The binder covers a surface of a Pseudomonadota universal stress protein where the edge of a β-sheet lies beside a helix, offering backbone hydrogen bonds and a hydrophobic patch flanked by arginines.

Target sequence: MKVLFASDGSDCSDRAARYLAGTLRRNTVDLRVTLLYVDAPMIGGAASALGERRVAEILRENSEAALGPSRRRLKRARIRFDERHAVGNPAQYISRLADKERFDLIVMGSHGRTLLGGIVLGSVTQRVLAQCTVPVLIVR

Starting minibinder, 78 residues: QETEEVLPFIKKEDGKIRQVIQFTIDQVGDSVSLTITIPTAPDEDGEPEKKKKVTEKAESREEALDLAFRFILEAIKE

Folding the sequences together gives this model.
């Protein structure tokens, strides 16, 4: 089973990582995970002012903040996974990757307030659902 | 009494959202139960959406999560 896990370092993403490393791992044969973070592009003026070295440091720091906790959980659970970090539009990148590489499931955290049993989804999650045919598991 | 929504699961067919399945874990002391809520969309316009609820007892919160995830994995295979 091939899972695309989009992590951004939030509490929702960490809860998703716990379910993936525990419950999903326990109930799945041959689980393979791609751990993904899609970083927002820097505004051009900010990138020029900081220089290439500082830009690379910031991107590395963002990647570690988003992926580090989830990486540790997947390693402890002995899950087979690879990591990816991209810069761009998160919903577009997630949707394209899931379709192109034929993932069975997308797992992602979503900020949202559930009132009276309703589902409130973040903008990235809503856009993924609109663009992708792959089933999505949303953790809140 | 503690109530926890475990995970919303969204299954998509033909580029449209077809099912939103919700799982609720209720724990009162040592008593744990899993409720699965499945919307049954009517085929006719103007009819209100109905929800089917199935409640199962579990020995622990961990077992309730296992039941919920097994349901999700079966739905993916369809």
């Amino acid at each position: 089973m091939k899972v695309l896990f989009a992590s951004d370092g939030s509490d929702c993403s960490d809860r998703a990582a716990r379910y993936l490393a525990g419950t999903l791992r326990r109930n799945t044969v041959d689980l393979r995970v791609t751990l993904l973070y899609v970083d927002a592009p820097m505004i051009g003026g900010a990138a020029s002012a900081l220089g290439e070295r500082r830009v690379a440091e910031i991107l590395r720091e963002n990647s570690e903040a988003a992926l580090g906790p989830s990486r540790r959980r997947l390693k402890r659970a002995r899950i087979r996974f690879d990591e990816r970090h991209a810069v761009g539009n998160p919903a577009q990148y997630i949707s394209r990757l899931a379709d192109k590489e034929r993932f069975d499931l997308i797992v992602m955290g979503s900020h949202g307030r559930t009132l009276l049993g309703g589902i409130v989804l973040g903008s990235v999650t809503q856009r993924v659902l609109a663009q992708c045919t792959v089933p999505v598991l949303i953790v809140r | 009494q503690e109530t926890e929504e475990v995970l919303p699961f969204i299954k998509k067919e033909d580029g449209k959202i077809r099912q939103v399945i919700q799982f609720t874990i209720d724990q009162v002391g040592d008593s744990v139960s899993l409720t699965i809520t499945i919307p049954t969309a009517p085929d006719e316009d103007g009819e209100p959406e109905k929800k089917k609820k199935v409640t199962e007892k579990a020995e622990s919160r961990e077992e309730a999560l296992d039941l919920a995830f097994r349901f999700i994995l079966e739905a993916i295979k369809e």

All structures here are modeled, and every effect on binding is a prediction drawn from them.

Initially, the binder's first strand pairs with target Val136 and Ile138, while its helix lies against target Tyr19, Thr23, Leu24, Arg26 and Asn27. Each variant makes substitutions in the template, the best binder so far, which stays in use until something outranks it.

Proline in place of Glu13, with asparagine in place of Arg70, weakens predicted binding. Glu13 has no steady contact, whereas Arg70 hydrogen-bonds to target Asn27. The shorter asparagine may not reach, but the variant cannot be placed reliably.

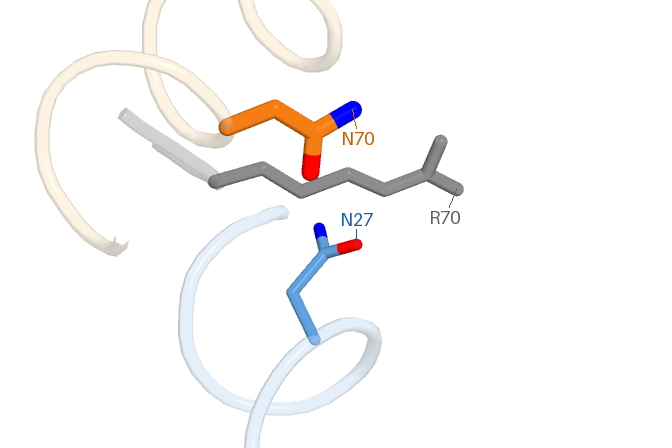
Asparagine (orange, new) in place of Arg70 (gray, old), beside target Asn27 (blue). The close-ups each come from a single predicted structure, whose polar contacts are dashed; the discussion ignores those that don't recur across predictions.

A variant with proline in place of Glu4, asparagine in place of Glu62 and histidine in place of Arg70 ranks lower. The original residues make polar contacts with target Tyr19, Arg26 and Asn27, respectively. The new pose is too uncertain to show which survive.

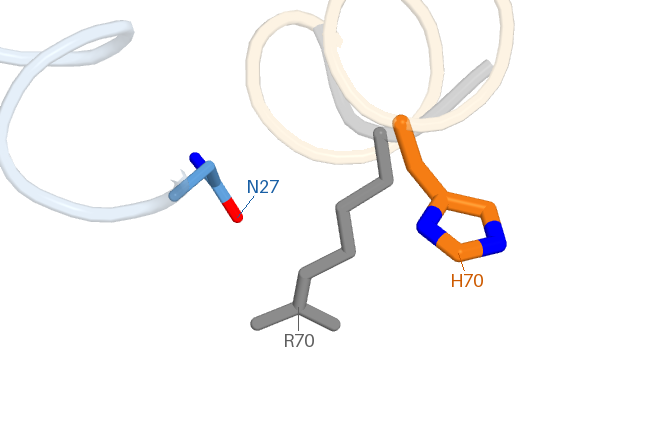
Histidine in place of Arg70, beside target Asn27.

With leucine in place of Glu5 and aspartate in place of Glu62, predicted binding is about unchanged. Salt bridges to target Arg140 and Arg26 fade to glancing contacts, suggesting that neither is essential.

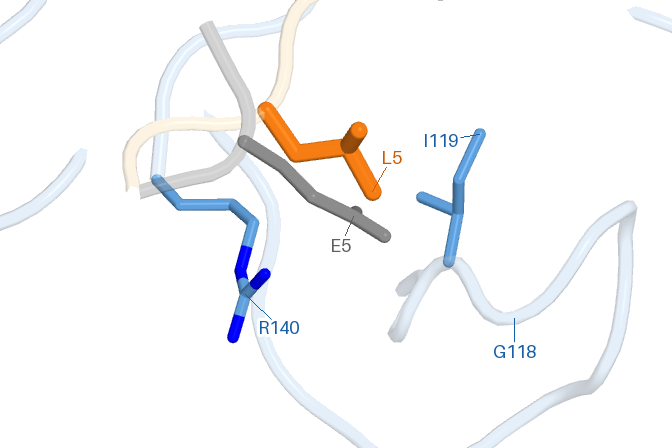
Leucine in place of Glu5, overlaid near target Ile119 and Arg140.

Arginine in place of Lys12, with lysine in place of Leu73, gives a poorer predicted binder. Lys12 hydrogen-bonds to the target backbone at Leu129 and Cys132, and Leu73 rests against target Met1, Leu24 and Asn27. A charge may suit that partly hydrophobic spot badly, though no dependable pose emerges.

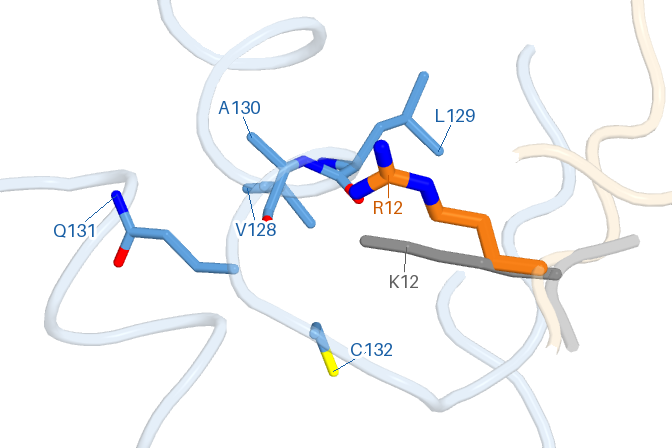
Arginine in place of Lys12, overlaid on the earlier pose near target Leu129 and Cys132.

Combining proline in place of Glu5, tryptophan in place of Leu65 and phenylalanine in place of Ile76 makes predicted binding far weaker. The original residues meet target Arg140, Tyr19 and Leu105, respectively. Proline could disturb the strand, or the rings could crowd the interface; the uncertain model cannot say.

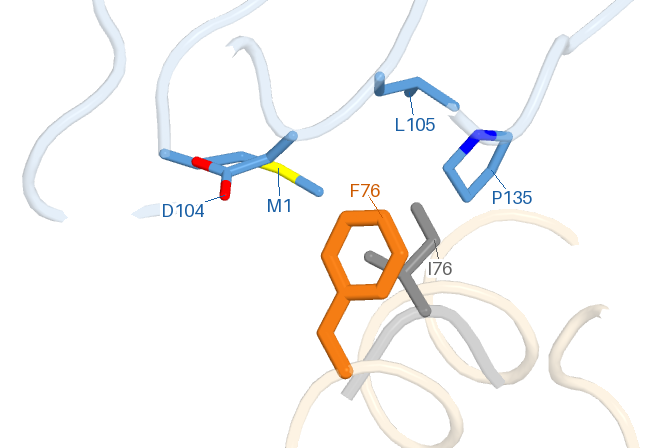
Phenylalanine in place of Ile76, near target Leu105 and Pro135.

With phenylalanine in place of Leu7 and alanine in place of Asp66, the variant comes out behind in the prediction. Leu7 fits against target Tyr19, Leu137 and Val139. Asp66 forms a salt bridge with target Arg26 and a hydrogen bond with Asn27, which alanine's side chain cannot do. The new arrangement is unresolved.

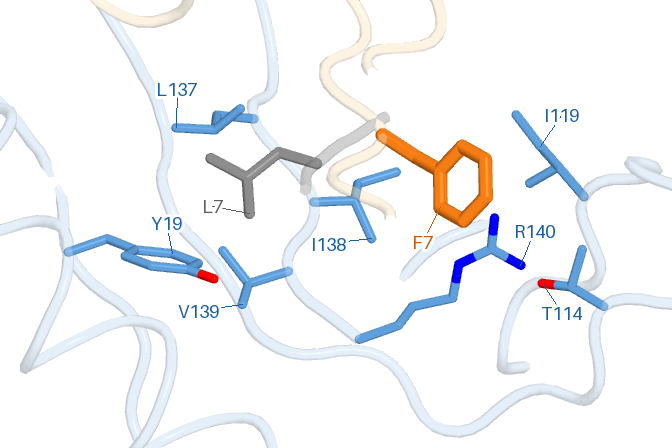
Phenylalanine in place of Leu7, overlaid on the earlier pose near target Tyr19, Leu137 and Val139.

Leucine in place of Pro8, with methionine in place of Ile76, makes predicted binding far stronger, and this becomes the template. Leu8 lies against target Leu137, while Met76 reaches target Pro135 as well as Leu105. The strand shifts so that binder Glu5, Leu7 and Phe9 pair with the target backbone at Arg140, Ile138 and Val136. Removing proline frees a backbone NH and may favor a regular strand, but neither substitution is tested alone.

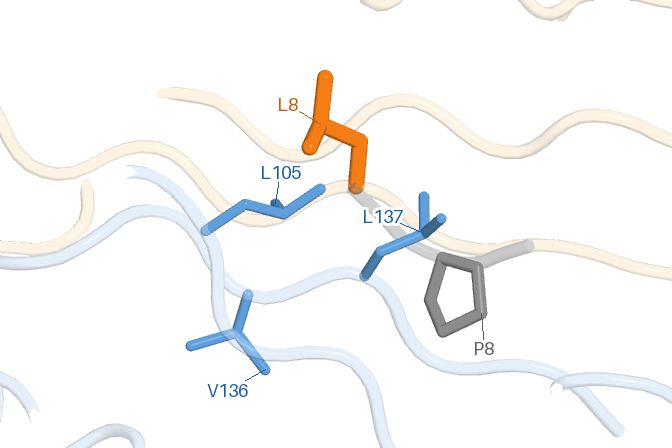
Leucine in place of Pro8, overlaid near target Leu105, Val136 and Leu137.

A variant carrying isoleucine in place of Phe9 and tyrosine in place of Leu65 ranks far lower. Phe9 spans target Ile119, Leu121, Leu129 and Ile138; isoleucine keeps the backbone pairing but touches only Leu129 among these. Tyr65 retains leucine's partners, so losing the ring at position 9 is the likelier cause.

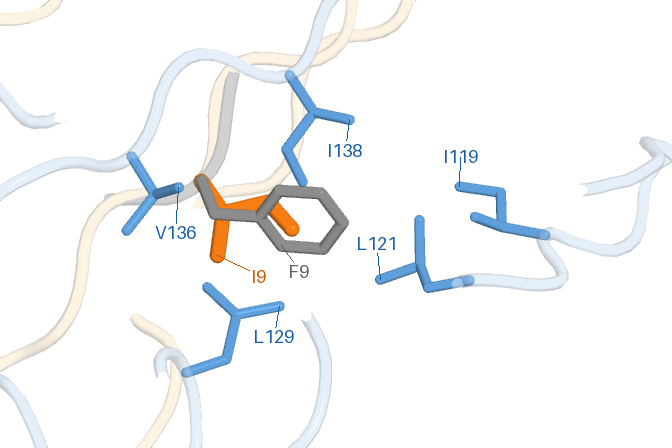
Isoleucine in place of Phe9, near target Ile119, Leu121, Leu129 and Ile138.

Serine in place of Glu5, with tyrosine in place of Asp66, leaves the prediction about level. In a shifted pose, Ser5 hydrogen-bonds to target Tyr19, and Tyr66 leans on target Thr23 and Asn27. These contacts may offset the lost salt bridges.

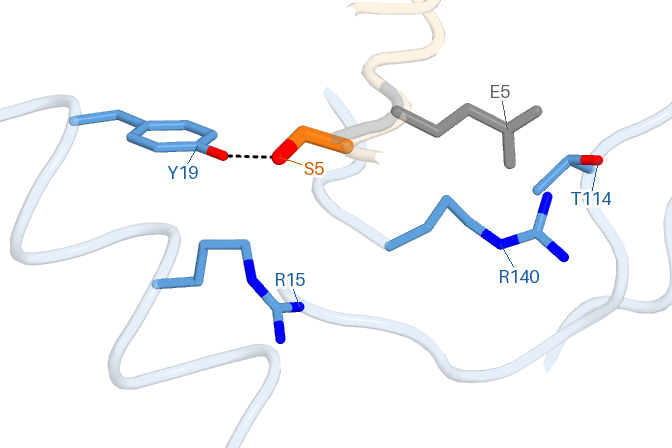
Serine in place of Glu5, near target Tyr19 and Arg140.

With isoleucine in place of both Leu7 and Glu62, the variant is expected to be a stronger binder and becomes the template. Ile7 keeps the backbone bond to target Ile138, while Ile62 gives up the salt bridge to target Arg26. Binder Lys11 gains contact with target Val134, but the contacts do not clearly explain the improvement.

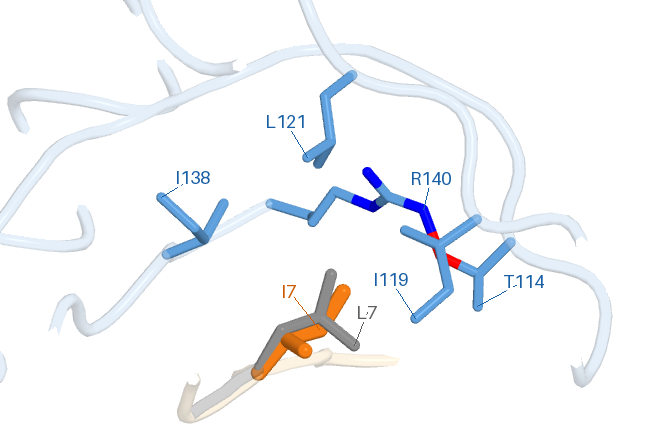
Isoleucine in place of Leu7, near target Ile119, Ile138 and Arg140.

Lysine in place of Glu4, methionine in place of Leu8 and leucine in place of Asp66 together weaken predicted binding. Position 4 loses its hydrogen bond to target Tyr19, and position 66 its salt bridge to target Arg26. The strand also slips, pairing Met8 with target Ile138, so several causes are plausible.

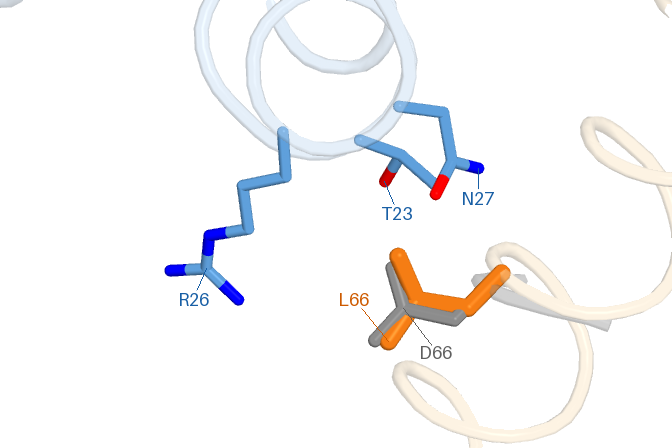
Leucine in place of Asp66, near target Thr23, Arg26 and Asn27.

Tryptophan in place of Pro39, with arginine in place of Ile62, comes out ahead in the prediction, and both are carried forward. Pro39 only grazes target Ile119, and Trp39 has no steady partner. Arg62 lies against target Arg26 despite their like charges. The gain may instead reflect a shifted pose, which sets binder Ile7 against target Tyr19 and Leu137.

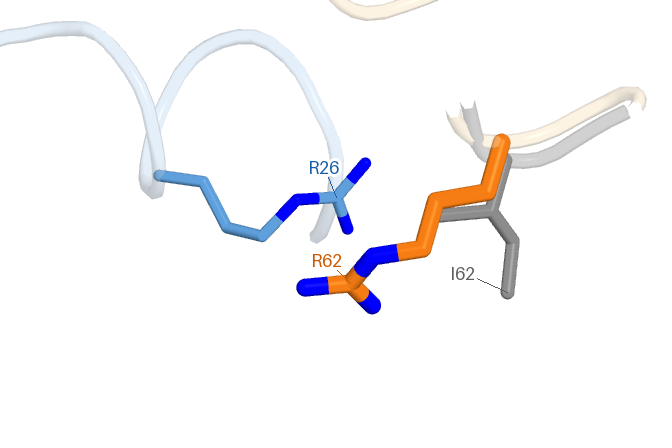
Arginine in place of Ile62, beside target Arg26.

A variant with glutamate in place of Gln22, threonine in place of Asp45 and glutamate in place of Arg62 ranks about the same. Positions 22 and 45 make little or no contact either way. Glu62 restores the salt bridge to target Arg26, so charge pairing here seems to add little.

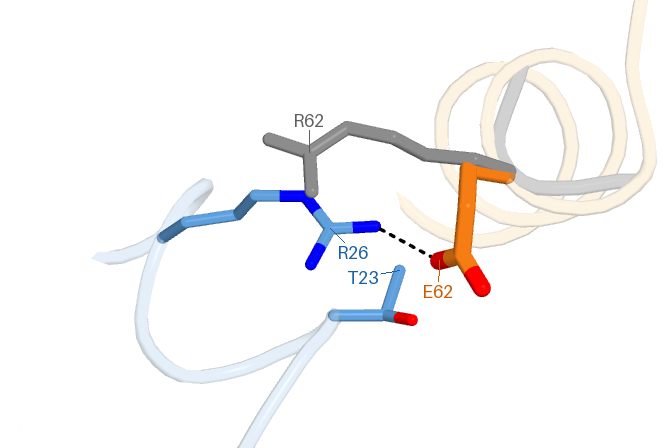
Glutamate in place of Arg62, near target Thr23 and Arg26.

Asparagine in place of Ile7, leucine in place of Trp39 and histidine in place of Arg62 give a far poorer predicted binder. Asn7 bonds to the backbone of target Ile138 but lacks isoleucine's hydrophobic contact with Tyr19 and Leu137. That loss is the likeliest cause, since Leu39 has no steady partner and His62 still meets target Arg26.

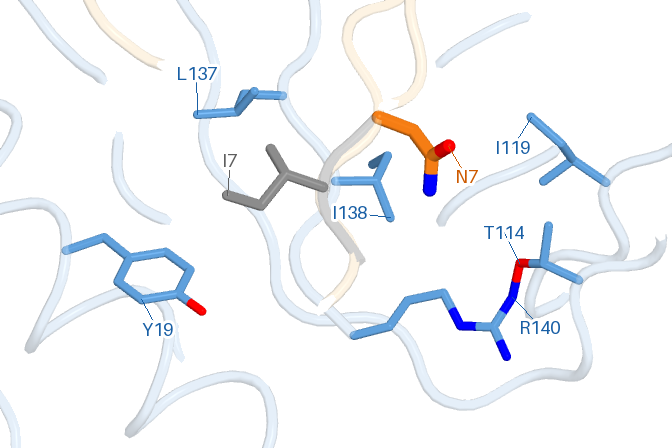
Asparagine in place of Ile7, near target Tyr19, Leu137 and Ile138.

With glutamine in place of Asp66, leucine in place of Ile72 and valine in place of Met76, predicted binding is far weaker. Leu72 preserves contact with target Leu137. However, Gln66 loses the polar links to target Arg26 and Asn27, and the short valine scarcely reaches target Met1, Asp104 and Leu105. Either loss could matter.

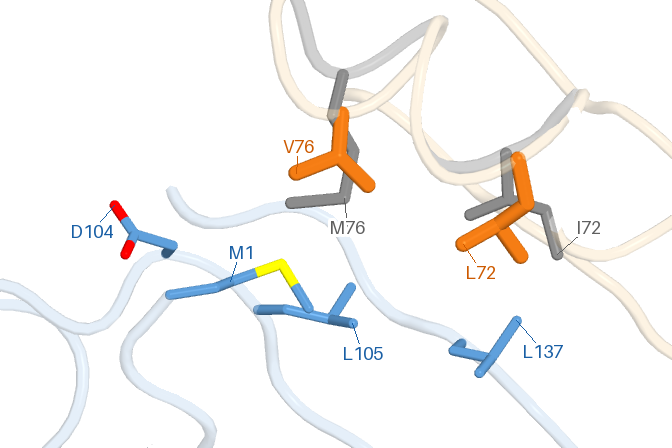
Valine in place of Met76 and leucine in place of Ile72, near target Met1, Asp104, Leu105 and Leu137.

Valine in place of Thr40, with lysine in place of Leu73, ranks lower. Position 40 has no steady contact before or after. Lys73 trades leucine's fit against target Met1 and Asn27 for a hydrogen bond to the Asn27 backbone, apparently a poor exchange.

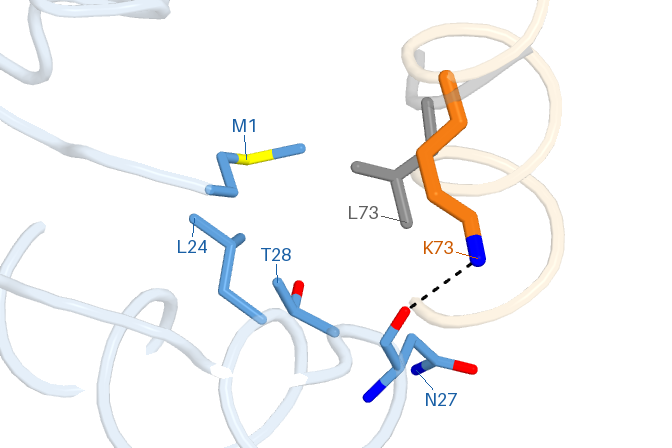
Lysine in place of Leu73, near target Met1 and Asn27.

With lysine in place of Arg61 and leucine in place of Phe69, the variant is expected to be a weaker binder. Arg61 only brushes target Tyr19, and lysine makes no steady contact. Phe69 bridges the target's helix and sheet, and the smaller leucine loses target Tyr19 and Leu137, which probably matters more.

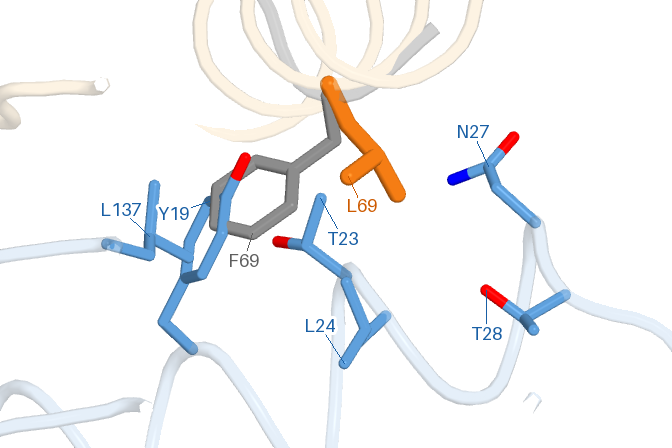
Leucine in place of Phe69, near target Tyr19, Thr23, Leu24 and Leu137.

Glutamate in place of Arg62, with asparagine in place of Leu65, leaves predicted binding much the same. Glu62 regains its salt bridge to target Arg26, while position 65 moves from target Tyr19 to Thr23. The pose shifts, and gains and losses may cancel.

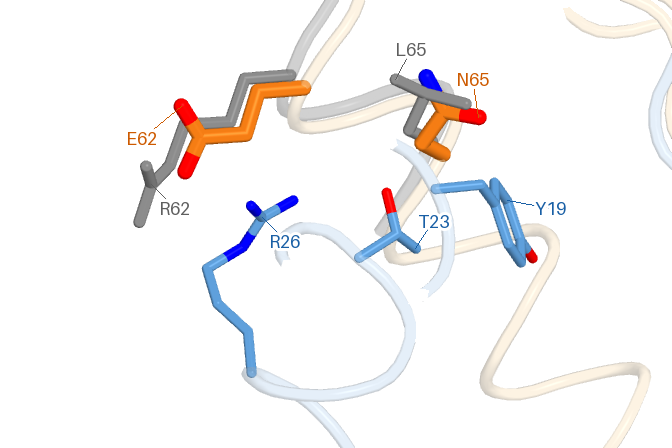
Asparagine in place of Leu65 and glutamate in place of Arg62, near target Tyr19, Thr23 and Arg26.

Glutamine in place of Val6, proline in place of Glu13 and glutamine in place of Phe71 give a better predicted binder, and all are kept. Position 6 moves from target Arg140 to Tyr19, Pro13 skims target Thr133, and position 71 still has no steady partner. The shifted strand again pairs binder Glu5 and Ile7 with target Arg140 and Ile138. This may help, though no single substitution can be credited.

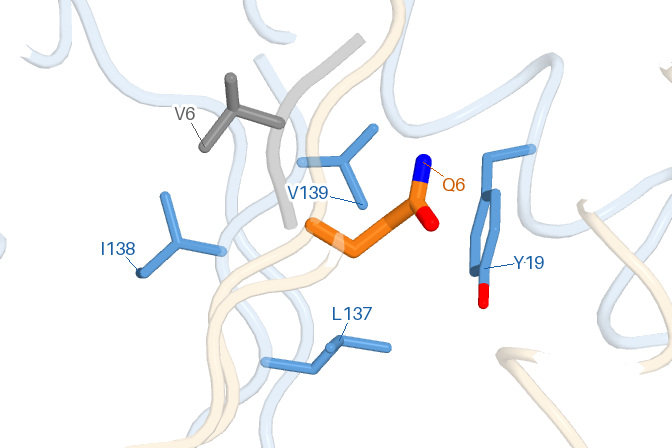
Glutamine in place of Val6, overlaid near target Tyr19 and Val139.

This variant is the best overall, with far stronger predicted binding than the starting design. It carries the new residues Gln6, Ile7, Leu8, Pro13, Trp39, Arg62, Gln71 and Met76.

Its sequence: QETEEQILFIKKPDGKIRQVIQFTIDQVGDSVSLTITIWTAPDEDGEPEKKKKVTEKAESRREALDLAFRQILEAMKE

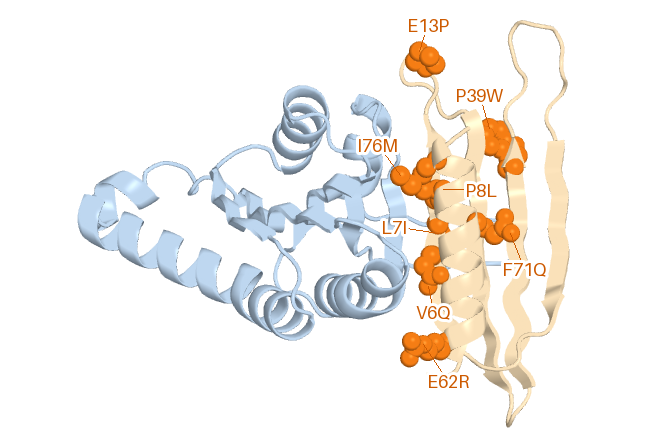
The whole complex, with the target pale blue, the binder pale orange and side chains that differ from the start as orange spheres.

For this target, the predictions favor a binder strand whose positions 5, 7 and 9 pair with the target backbone at Arg140, Ile138 and Val136. That strand fares best with aliphatic side chains at 7 and 8 and an aromatic ring at 9. On the binder's helix, they favor phenylalanine at 69 against the target's helix, leucine at 73, and a long, flexible methionine at 76 reaching target Leu105. Aspartate at 66 suits target Arg26 and Asn27, although a variant with tyrosine there holds level, and salt bridges from binder positions 5 and 62 appear optional.

Because substitutions come in groups, the cautions are inferences too: the predictions disfavor a small polar residue at binder position 7, smaller aliphatic residues at 9 or 69, lysine at 73, and either a short branch or a bulky ring at 76.